# Shaping a minibinder for a Prevent-host-death protein

How does a small protein cover a surface that mixes oily side chains, charges and exposed backbone? Nonpolar groups gain from leaving water, while polar groups need new partners when they are buried. This site on the Prevent-host-death protein from Bacteroidota presents all of them, along two helices and the short strand between.

Target sequence: MYIMAIIETTSRQFRERQKDFFELADKGEKVVIRRGRKQTYVLTPISEDDLYFTPEMIQRIKDAQQEIKEGKYISFNSVDEMNKYFESL

Starting minibinder, 76 residues: MLEEAVKSIAKLAEKYSEPVTFFIAPEGGIPILYVYASPKDLIRLNWPDFVKELTEERLEELARKYAGKNFVLIVN

Folding the sequences together gives this model.
């Protein structure tokens, strides 16, 4: 299904014309790299801040993903309830 | 209301000198927001008025407004 303009290429074409595809992605175009019929990848520029994730930040992300899987979170039903919890800290 | 929540989360996160970590995970077509706003506690935000406003674009806009560059946004 097609929701927005998507620039699609193959792994071979991407390798041969990397600069062109990086430039398209930098401009905000969605660049999709197809590898075979079932493997697709999205080329997405990231900020310099994302490139300098500390080891602590990386571990925190991994911990959160595991905690979500395990149901280890606190749920709220409103902003007021959340703020009340924040005040207790 | 999404904006009020993000503002409060960003303010709490400043106390701990760590980036706010936001996770958007769709469940049955409804976006659910999980947040690390403190070092230990993962919170889950899914009440009806909140999820009506929750999109990746809107969350990123609000996170930049209240947390600057001090956040990480993960979309599943």
């Amino acid at each position: 299904m097609y929701i927005m303009a998507i620039i699609e290429t193959t792994s071979r074409q991407f390798r041969e014309r990397q600069k062109d595809f990086f430039e398209l992605a930098d401009k905000g175009e969605k660049v999709v790299i197809r590898r075979g019929r079932k493997q697709t990848y999205v080329l997405t520029p990231i900020s310099e801040d994302d490139l300098y994730f500390t080891p602590e930040m990386i571990q925190r992300i991994k911990d959160a993903q595991q905690e979500i899987k395990e149901g280890k979170y606190i749920s709220f039903n409103s902003v007021d309830e959340m703020n009340k919890y924040f005040e207790s800290l | 209301m999404l904006e009020e929540a993000v503002k409060s989360i960003a303010k709490l996160a400043e106390k701990y000198s760590e980036p706010v970590t936001f996770f958007i995970a769709p469940e049955g077509g409804i976006p659910i927001l999980y947040v690390y706003a403190s070092p230990k506690d993962l919170i889950r935000l899914n009440w009806p008025d909140f999820v009506k406003e929750l999109t990746e674009e809107r969350l990123e806009e609000l996170a930049r407004k209240y947390a600057g560059k001090n956040f990480v946004l993960i979309v599943n």

All structures and binding outcomes here are predicted, and none is measured. Each variant is compared with its parent, the best design so far, and its substitutions carry forward only if it improves on that parent.

## 1. M1Y and N46I

The binder's loop residues Met1 and Asn46 only graze target Val79 and Phe76, respectively. With these substitutions, the binder is predicted to end up binding worse. No reliable complex emerges, and such faint original contacts do not explain the loss.

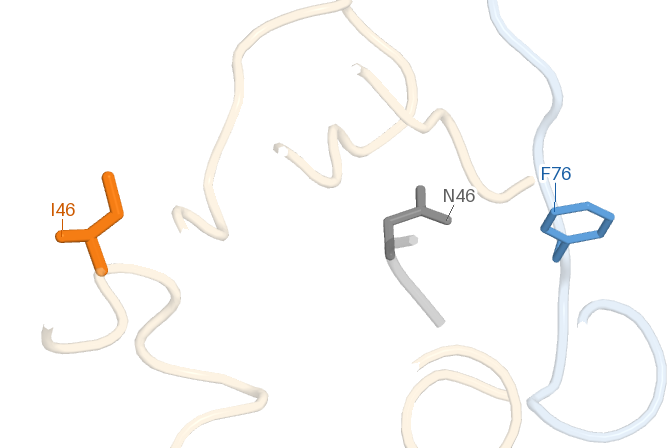
N46I near target Phe76, with the variant laid onto the parent's pose, the old side chain gray, the new one orange and target residues blue. In every panel, a dashed line is a polar contact in that particular model; some don't hold up in repeat predictions, and the text doesn't count them.

## 2. I9L and W47H

Ile9, in the binder's first helix, rests against target Met82 and Phe86, while its loop residue Trp47 covers target Phe76 through Val79. Taken together, the substitutions appear neutral for predicted binding, so the parent stays. Leu9 keeps only Met82 and His47 only Asn77, but binder Phe50 now reaches Val79, which may compensate.

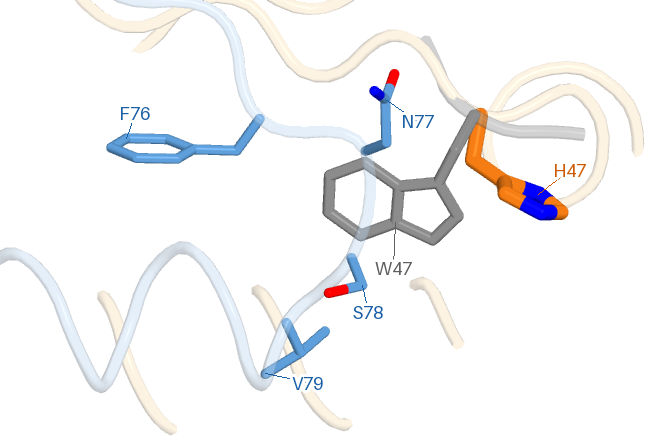
W47H beside target Phe76, Asn77, Ser78 and Val79.

## 3. L42R and L45I

In the binder's third strand, Leu42 lies against target Glu67, Ile68 and Tyr73 and pairs its backbone with target Ile74. Binder Leu45 touches target Met82. In the prediction, these changes render the binder less sticky, and its placement becomes uncertain. A charge at position 42 plausibly suits the largely nonpolar surroundings poorly, though L45I may contribute.

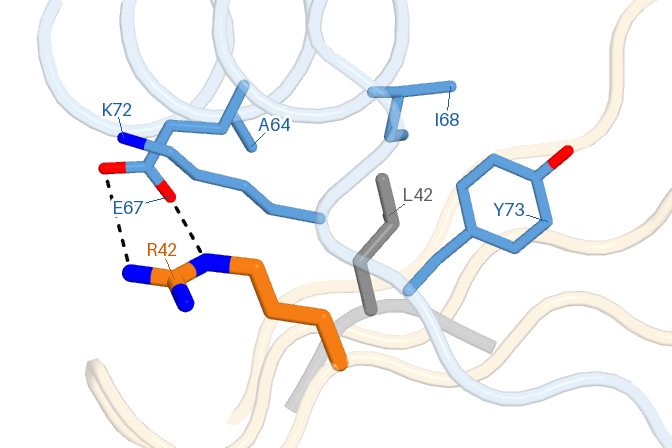
L42R among target Glu67, Ile68 and Tyr73.

## 4. I9W and Y34L

Binder Ile9 meets target Met82 and Phe86, and Tyr34, on the binder's second strand, meets target Ile68 and Tyr73. For this pair, modelled binding comes out worse. There is no dependable structure to inspect, but tryptophan may crowd its neighbors, or leucine may cover less than the ring it replaces.

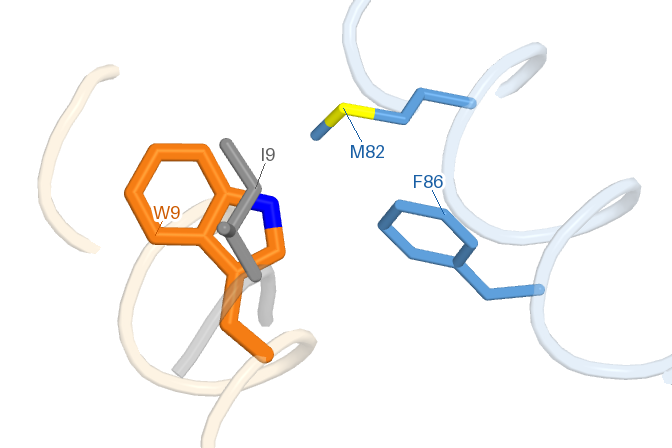
I9W beside target Met82 and Phe86.

## 5. T21I and A37I

Thr21, on the binder's first strand, just brushes target Ile61, and its loop residue Ala37 has no consistent partner. Together, the substitutions appear to favor predicted binding, and both carry forward. Ile21 nestles against target Met57, Arg60 and Ile61, while Ile37 reaches target Phe86. Burying more nonpolar surface on both target helices probably helps, although the two contributions cannot be separated.

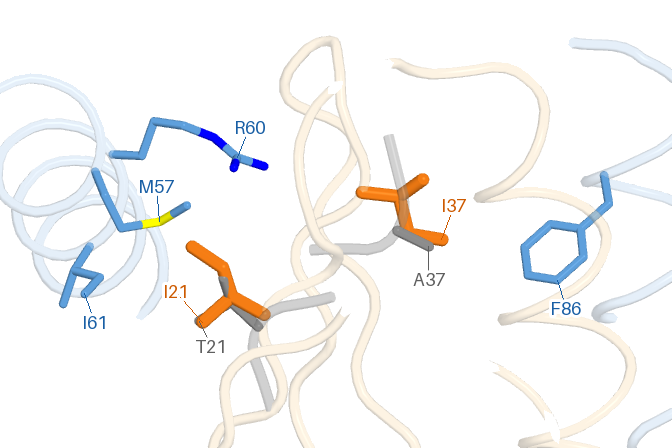
T21I and A37I with target Met57, Arg60, Ile61 and Phe86.

## 6. Y36K and F50V

Tyr36, on the parent's second strand, leans on target Ala64, while Phe50, in its second helix, makes no lasting contact. The pair renders the modelled binder stickier, giving a new parent. Lys36 forms a salt bridge with target Glu67, and Val50 stays out of contact. Binder Arg44 and Asn76 also gain hydrogen bonds to target Ser75 and Gln65. Charge pairing is a likely explanation, but F50V could act indirectly.

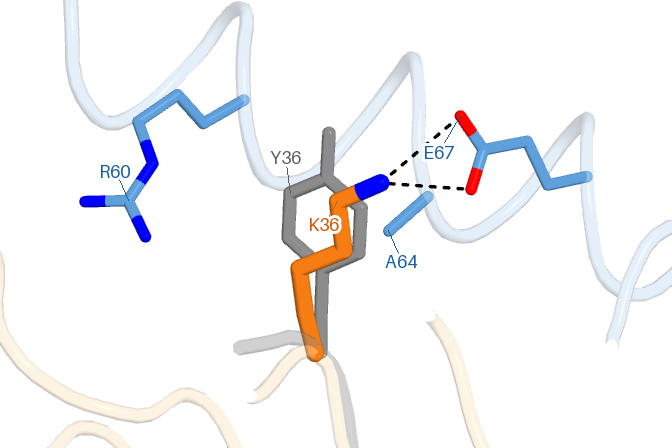
Y36K with target Arg60, Ala64 and Glu67.

## 7. E27R and I37K

Glu27, on the binder's first strand, skims target Tyr73, and binder Ile37 sits against target Phe86. Here the binder is expected to end up binding far worse. Arg27 hydrogen-bonds to Tyr73 and Lys37 still touches Phe86, so the contacts alone do not explain it. One possibility is the cost of drawing lysine's charge partly out of water.

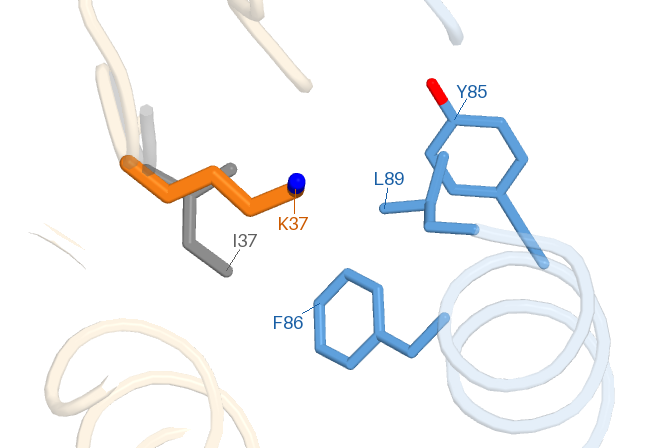
I37K near target Tyr85, Phe86 and Leu89.

## 8. Y34Q and L42H

Binder Tyr34 and Leu42 share target Ile68 and Tyr73, with Leu42 also touching target Glu67. Taken as a pair, the substitutions appear to disfavor computed binding. Gln34 loses Tyr73, while His42 keeps the backbone pairing and adds a hydrogen bond to Glu67. That bond apparently fails to repay the cost of making a hydrophobic cluster more polar.

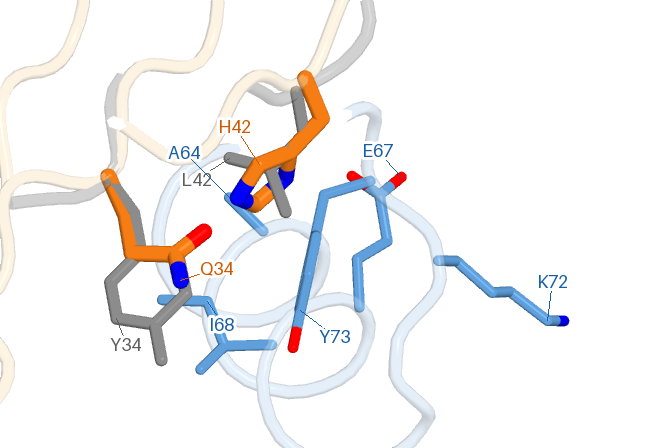
L42H and Y34Q around target Glu67, Ile68 and Tyr73.

## 9. A25I and W47S

Ala25, on the binder's first strand, has no regular target contact, whereas binder Trp47 spans target Phe76 through Val79. These changes are predicted to make the binder stickier, and both are kept. Ile25 reaches target Ile68, and Ser47 touches only Ser78. Binder Ala5 picks up Val79, binder Leu45 meets Phe76, and binder Asn46 pairs its backbone with Phe76. Removing the bulky ring may let the strands pair further, though Ile25 could also account for the gain.

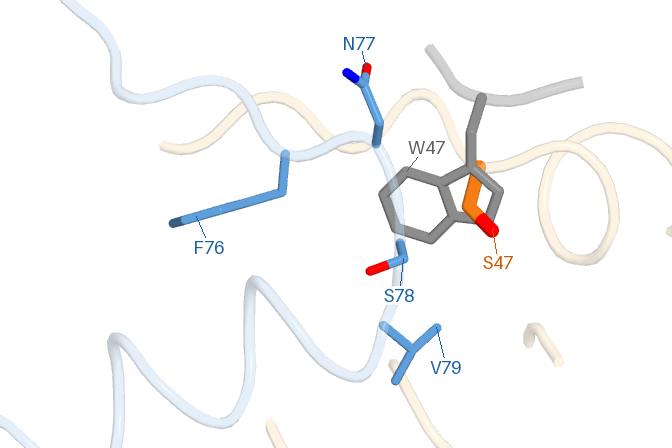
W47S alongside target Phe76, Asn77, Ser78 and Val79.

## 10. L12W and L42W

Leu12, in the binder's first helix, contacts target Phe86 and Leu89, and binder Leu42 sits among target Glu67, Ile68 and Tyr73. With both replaced, predicted binding ends up far worse. Trp12 loses Leu89. Trp42 adds target Ala64 and a hydrogen bond to Glu67, yet binder Ile21 parts from target Met57 and Ile61. The extra bulk may pry open another part of the interface.

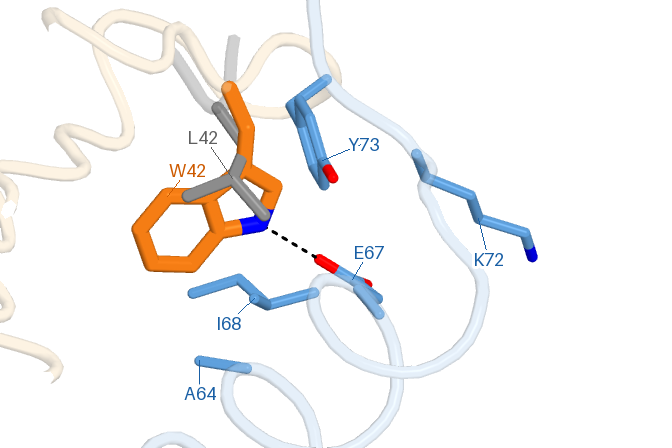
L42W among target Ala64, Glu67, Ile68 and Tyr73.

## 11. L42W and R44M

Binder Leu42 again starts against target Glu67, Ile68 and Tyr73. Its strand neighbor Arg44 lies along target Tyr73 and Ser75, hydrogen-bonds to Ser75, and pairs its backbone with target Ile74 and Phe76. Jointly, the substitutions appear to disfavor modelled binding strongly. Met44 preserves the pairing but loses the Ser75 bond. Trp42 makes the same contacts as in the previous variant, and binder Ile21 again pulls away from the target. The repetition casts suspicion on Trp42 without isolating it.

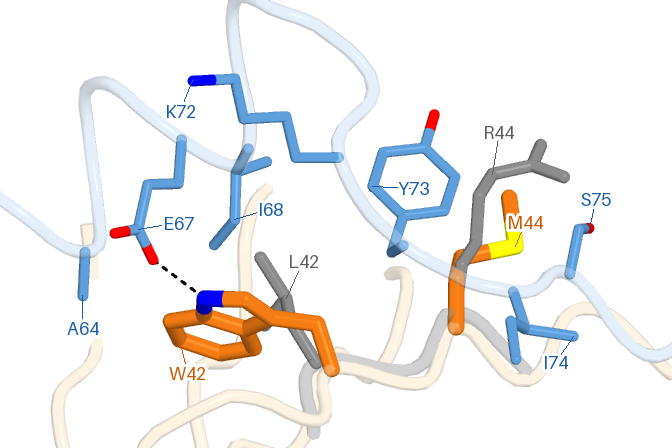
L42W and R44M with target Glu67, Ile68, Tyr73, Ile74 and Ser75.

## 12. I37V and V72L

Binder Ile37 touches target Phe86, and Val72, on the binder's fourth strand, touches target Phe53 and Met57. The pair leaves the modelled binder about as sticky as before and is not kept. Val37 loses steady contact, while Leu72 retains Met57 and trades Phe53 for target Tyr52 and Ile61. The gains and losses may roughly cancel.

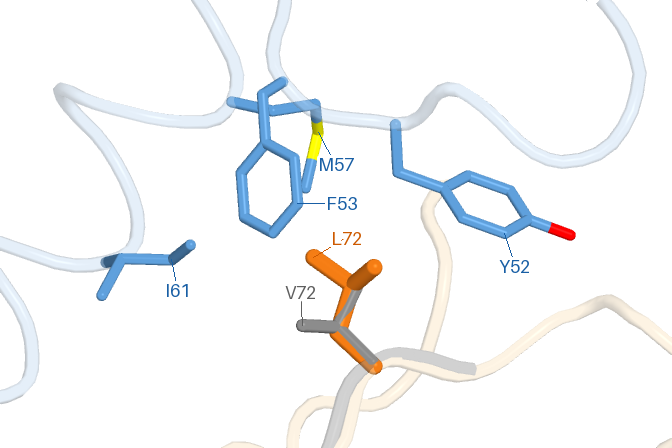
V72L near target Tyr52, Phe53, Met57 and Ile61.

## 13. Y34F and I43L

Binder Tyr34 covers target Ile68 and Tyr73, and Ile43, on the binder's third strand, fits against target Phe76 and Met82. As for this variant, it is predicted to bind far worse, with no trustworthy bound arrangement. The missing hydroxyl could matter, as could the loss of isoleucine's strand-favoring beta branch. Chemically similar residues are not always interchangeable.

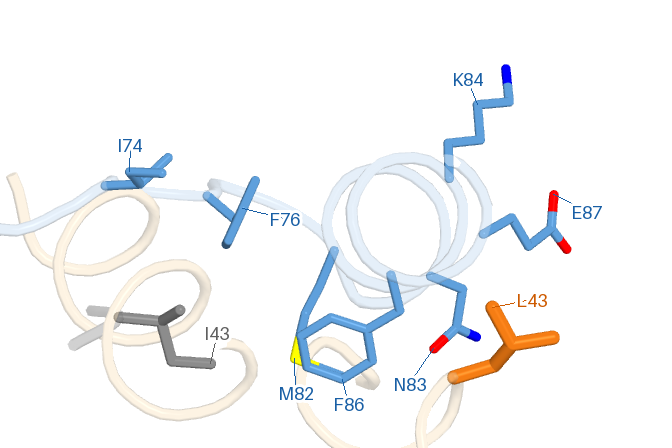
I43L near target Phe76, Met82 and Phe86, with the variant laid onto the parent's pose.

## 14. E18D and I37K

The binder's loop residue Glu18 forms a salt bridge with target Arg60, and its Ile37 rests on target Phe86. In combination, the substitutions appear to weaken predicted binding greatly. Asp18 loses the bridge, probably because it is one carbon shorter, and Lys37 shifts to target Leu89. Both variants carrying Lys37 fare badly, suggesting that this oily patch tolerates charge poorly.

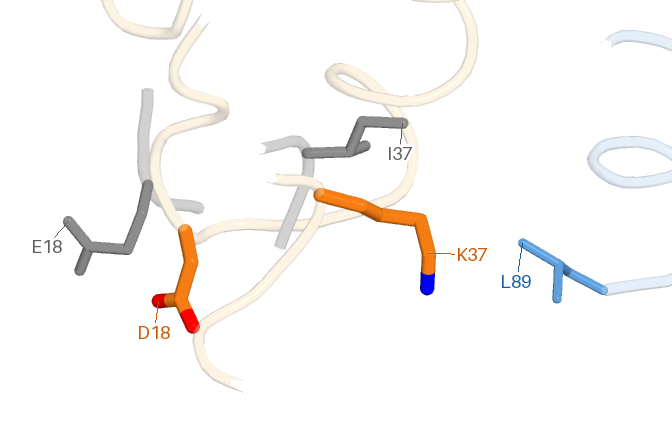
I37K and E18D with target Leu89, the parent laid onto the variant's pose.

## 15. F23S and I74M

Phe23, on the binder's first strand, lies across target Ala64, Gln65 and Ile68. The binder's own Ile74, on its fourth strand, touches target Ile61. These changes are expected to make the binder less sticky. Met74 keeps Ile61 and adds Gln65, but Ser23 holds no steady contact. Losing the ring's broad cover is the likelier cause.

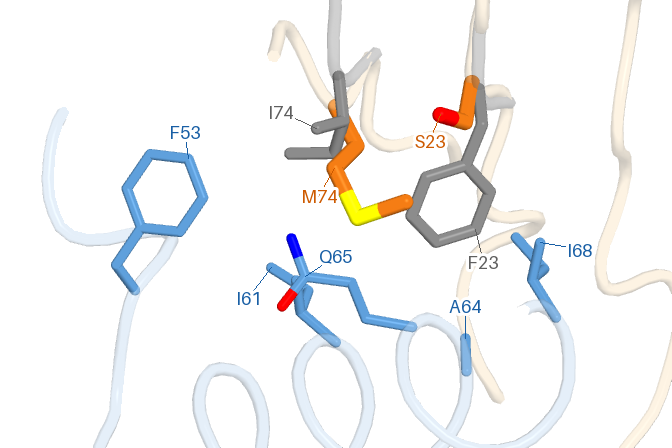
I74M and F23S with target Ile61, Ala64, Gln65 and Ile68.

## 16. L12K and F23H

Binder Leu12 meets target Phe86 and Leu89, while binder Phe23 covers target Ala64, Gln65 and Ile68. With this pair, computed binding ends up worse. Lys12 keeps both partners and hydrogen-bonds to the Phe86 backbone, whereas His23 retains only Ile68. A smaller, more polar ring probably covers the helix less well, though lysine's charge may also cost something.

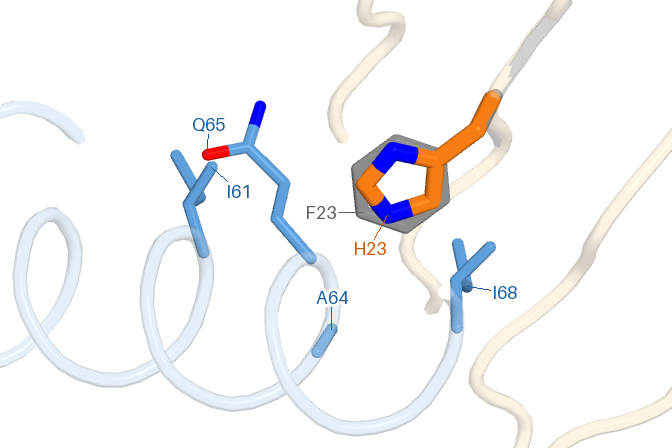
F23H beside target Ile61, Ala64, Gln65 and Ile68.

## 17. P19F and R44P

The binder's loop residue Pro19 touches target Met57, and its backbone hydrogen-bonds to target Arg60. Binder Arg44 runs along the target strand, pairing with its Ile74 and Phe76. Taken together, the substitutions appear to disfavor predicted binding severely, and no convincing complex results. Proline lacks a backbone NH, so Pro44 probably disrupts strand pairing, while Phe19 may also reshape its loop.

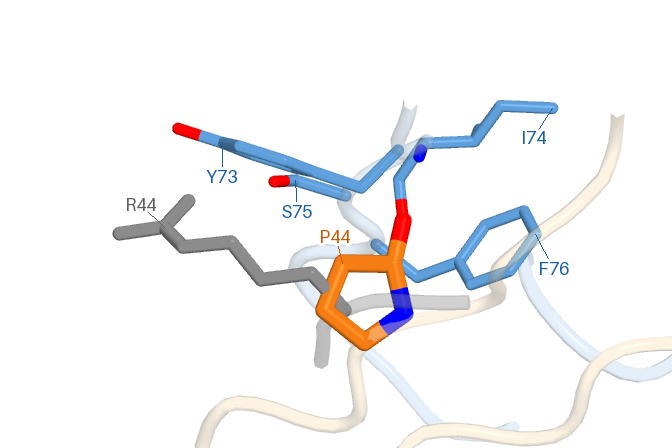
R44P against target Tyr73, Ile74, Ser75 and Phe76.

## What this target wants

The best design is variant 9, which carries T21I, A25I, Y36K, A37I, W47S and F50V and is predicted to bind far better than the start.

Final sequence: MLEEAVKSIAKLAEKYSEPVIFFIIPEGGIPILYVKISPKDLIRLNSPDVVKELTEERLEELARKYAGKNFVLIVN

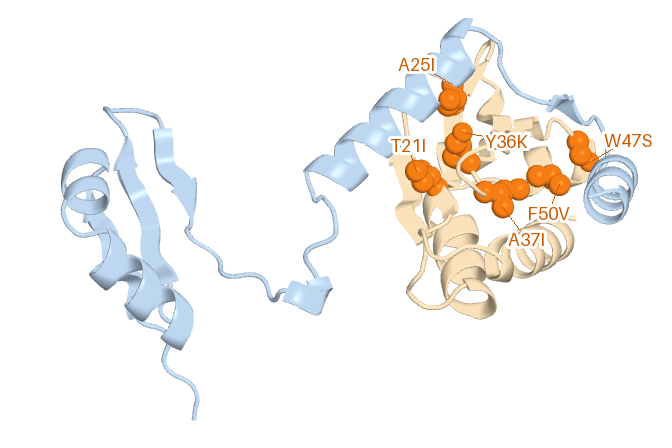
The final complex, with the target pale blue, the binder pale orange and side chains that differ from the start as orange spheres.

The predictions favor a binder that pairs a strand with the target and covers the helices on either side. The backbones of binder positions 42, 44 and 46 pair with target Ile74 and Phe76, and a small residue suffices at binder position 47.

Along the target helix bearing Met57, Ile61 and Ile68, the favored binder offers isoleucines at 21 and 25, aromatic rings at 23 and 34, and leucine at 42. On the other side, its aliphatic Ile9, Leu12, Ile37 and Ile43 cover target Phe76, Met82, Phe86 and Leu89. Charges appear best placed where they can reach a partner, as binder Glu18 does with target Arg60 and binder Lys36 with target Glu67.

The predictions argue against bulky or polar residues at binder position 42, lysine at 37, small or polar residues at 23 and proline in the pairing strand. They also suggest caution in shortening binder Glu18 or making even conservative changes to its Tyr34 and Ile43. Because the substitutions come in pairs, each single-position preference remains an inference.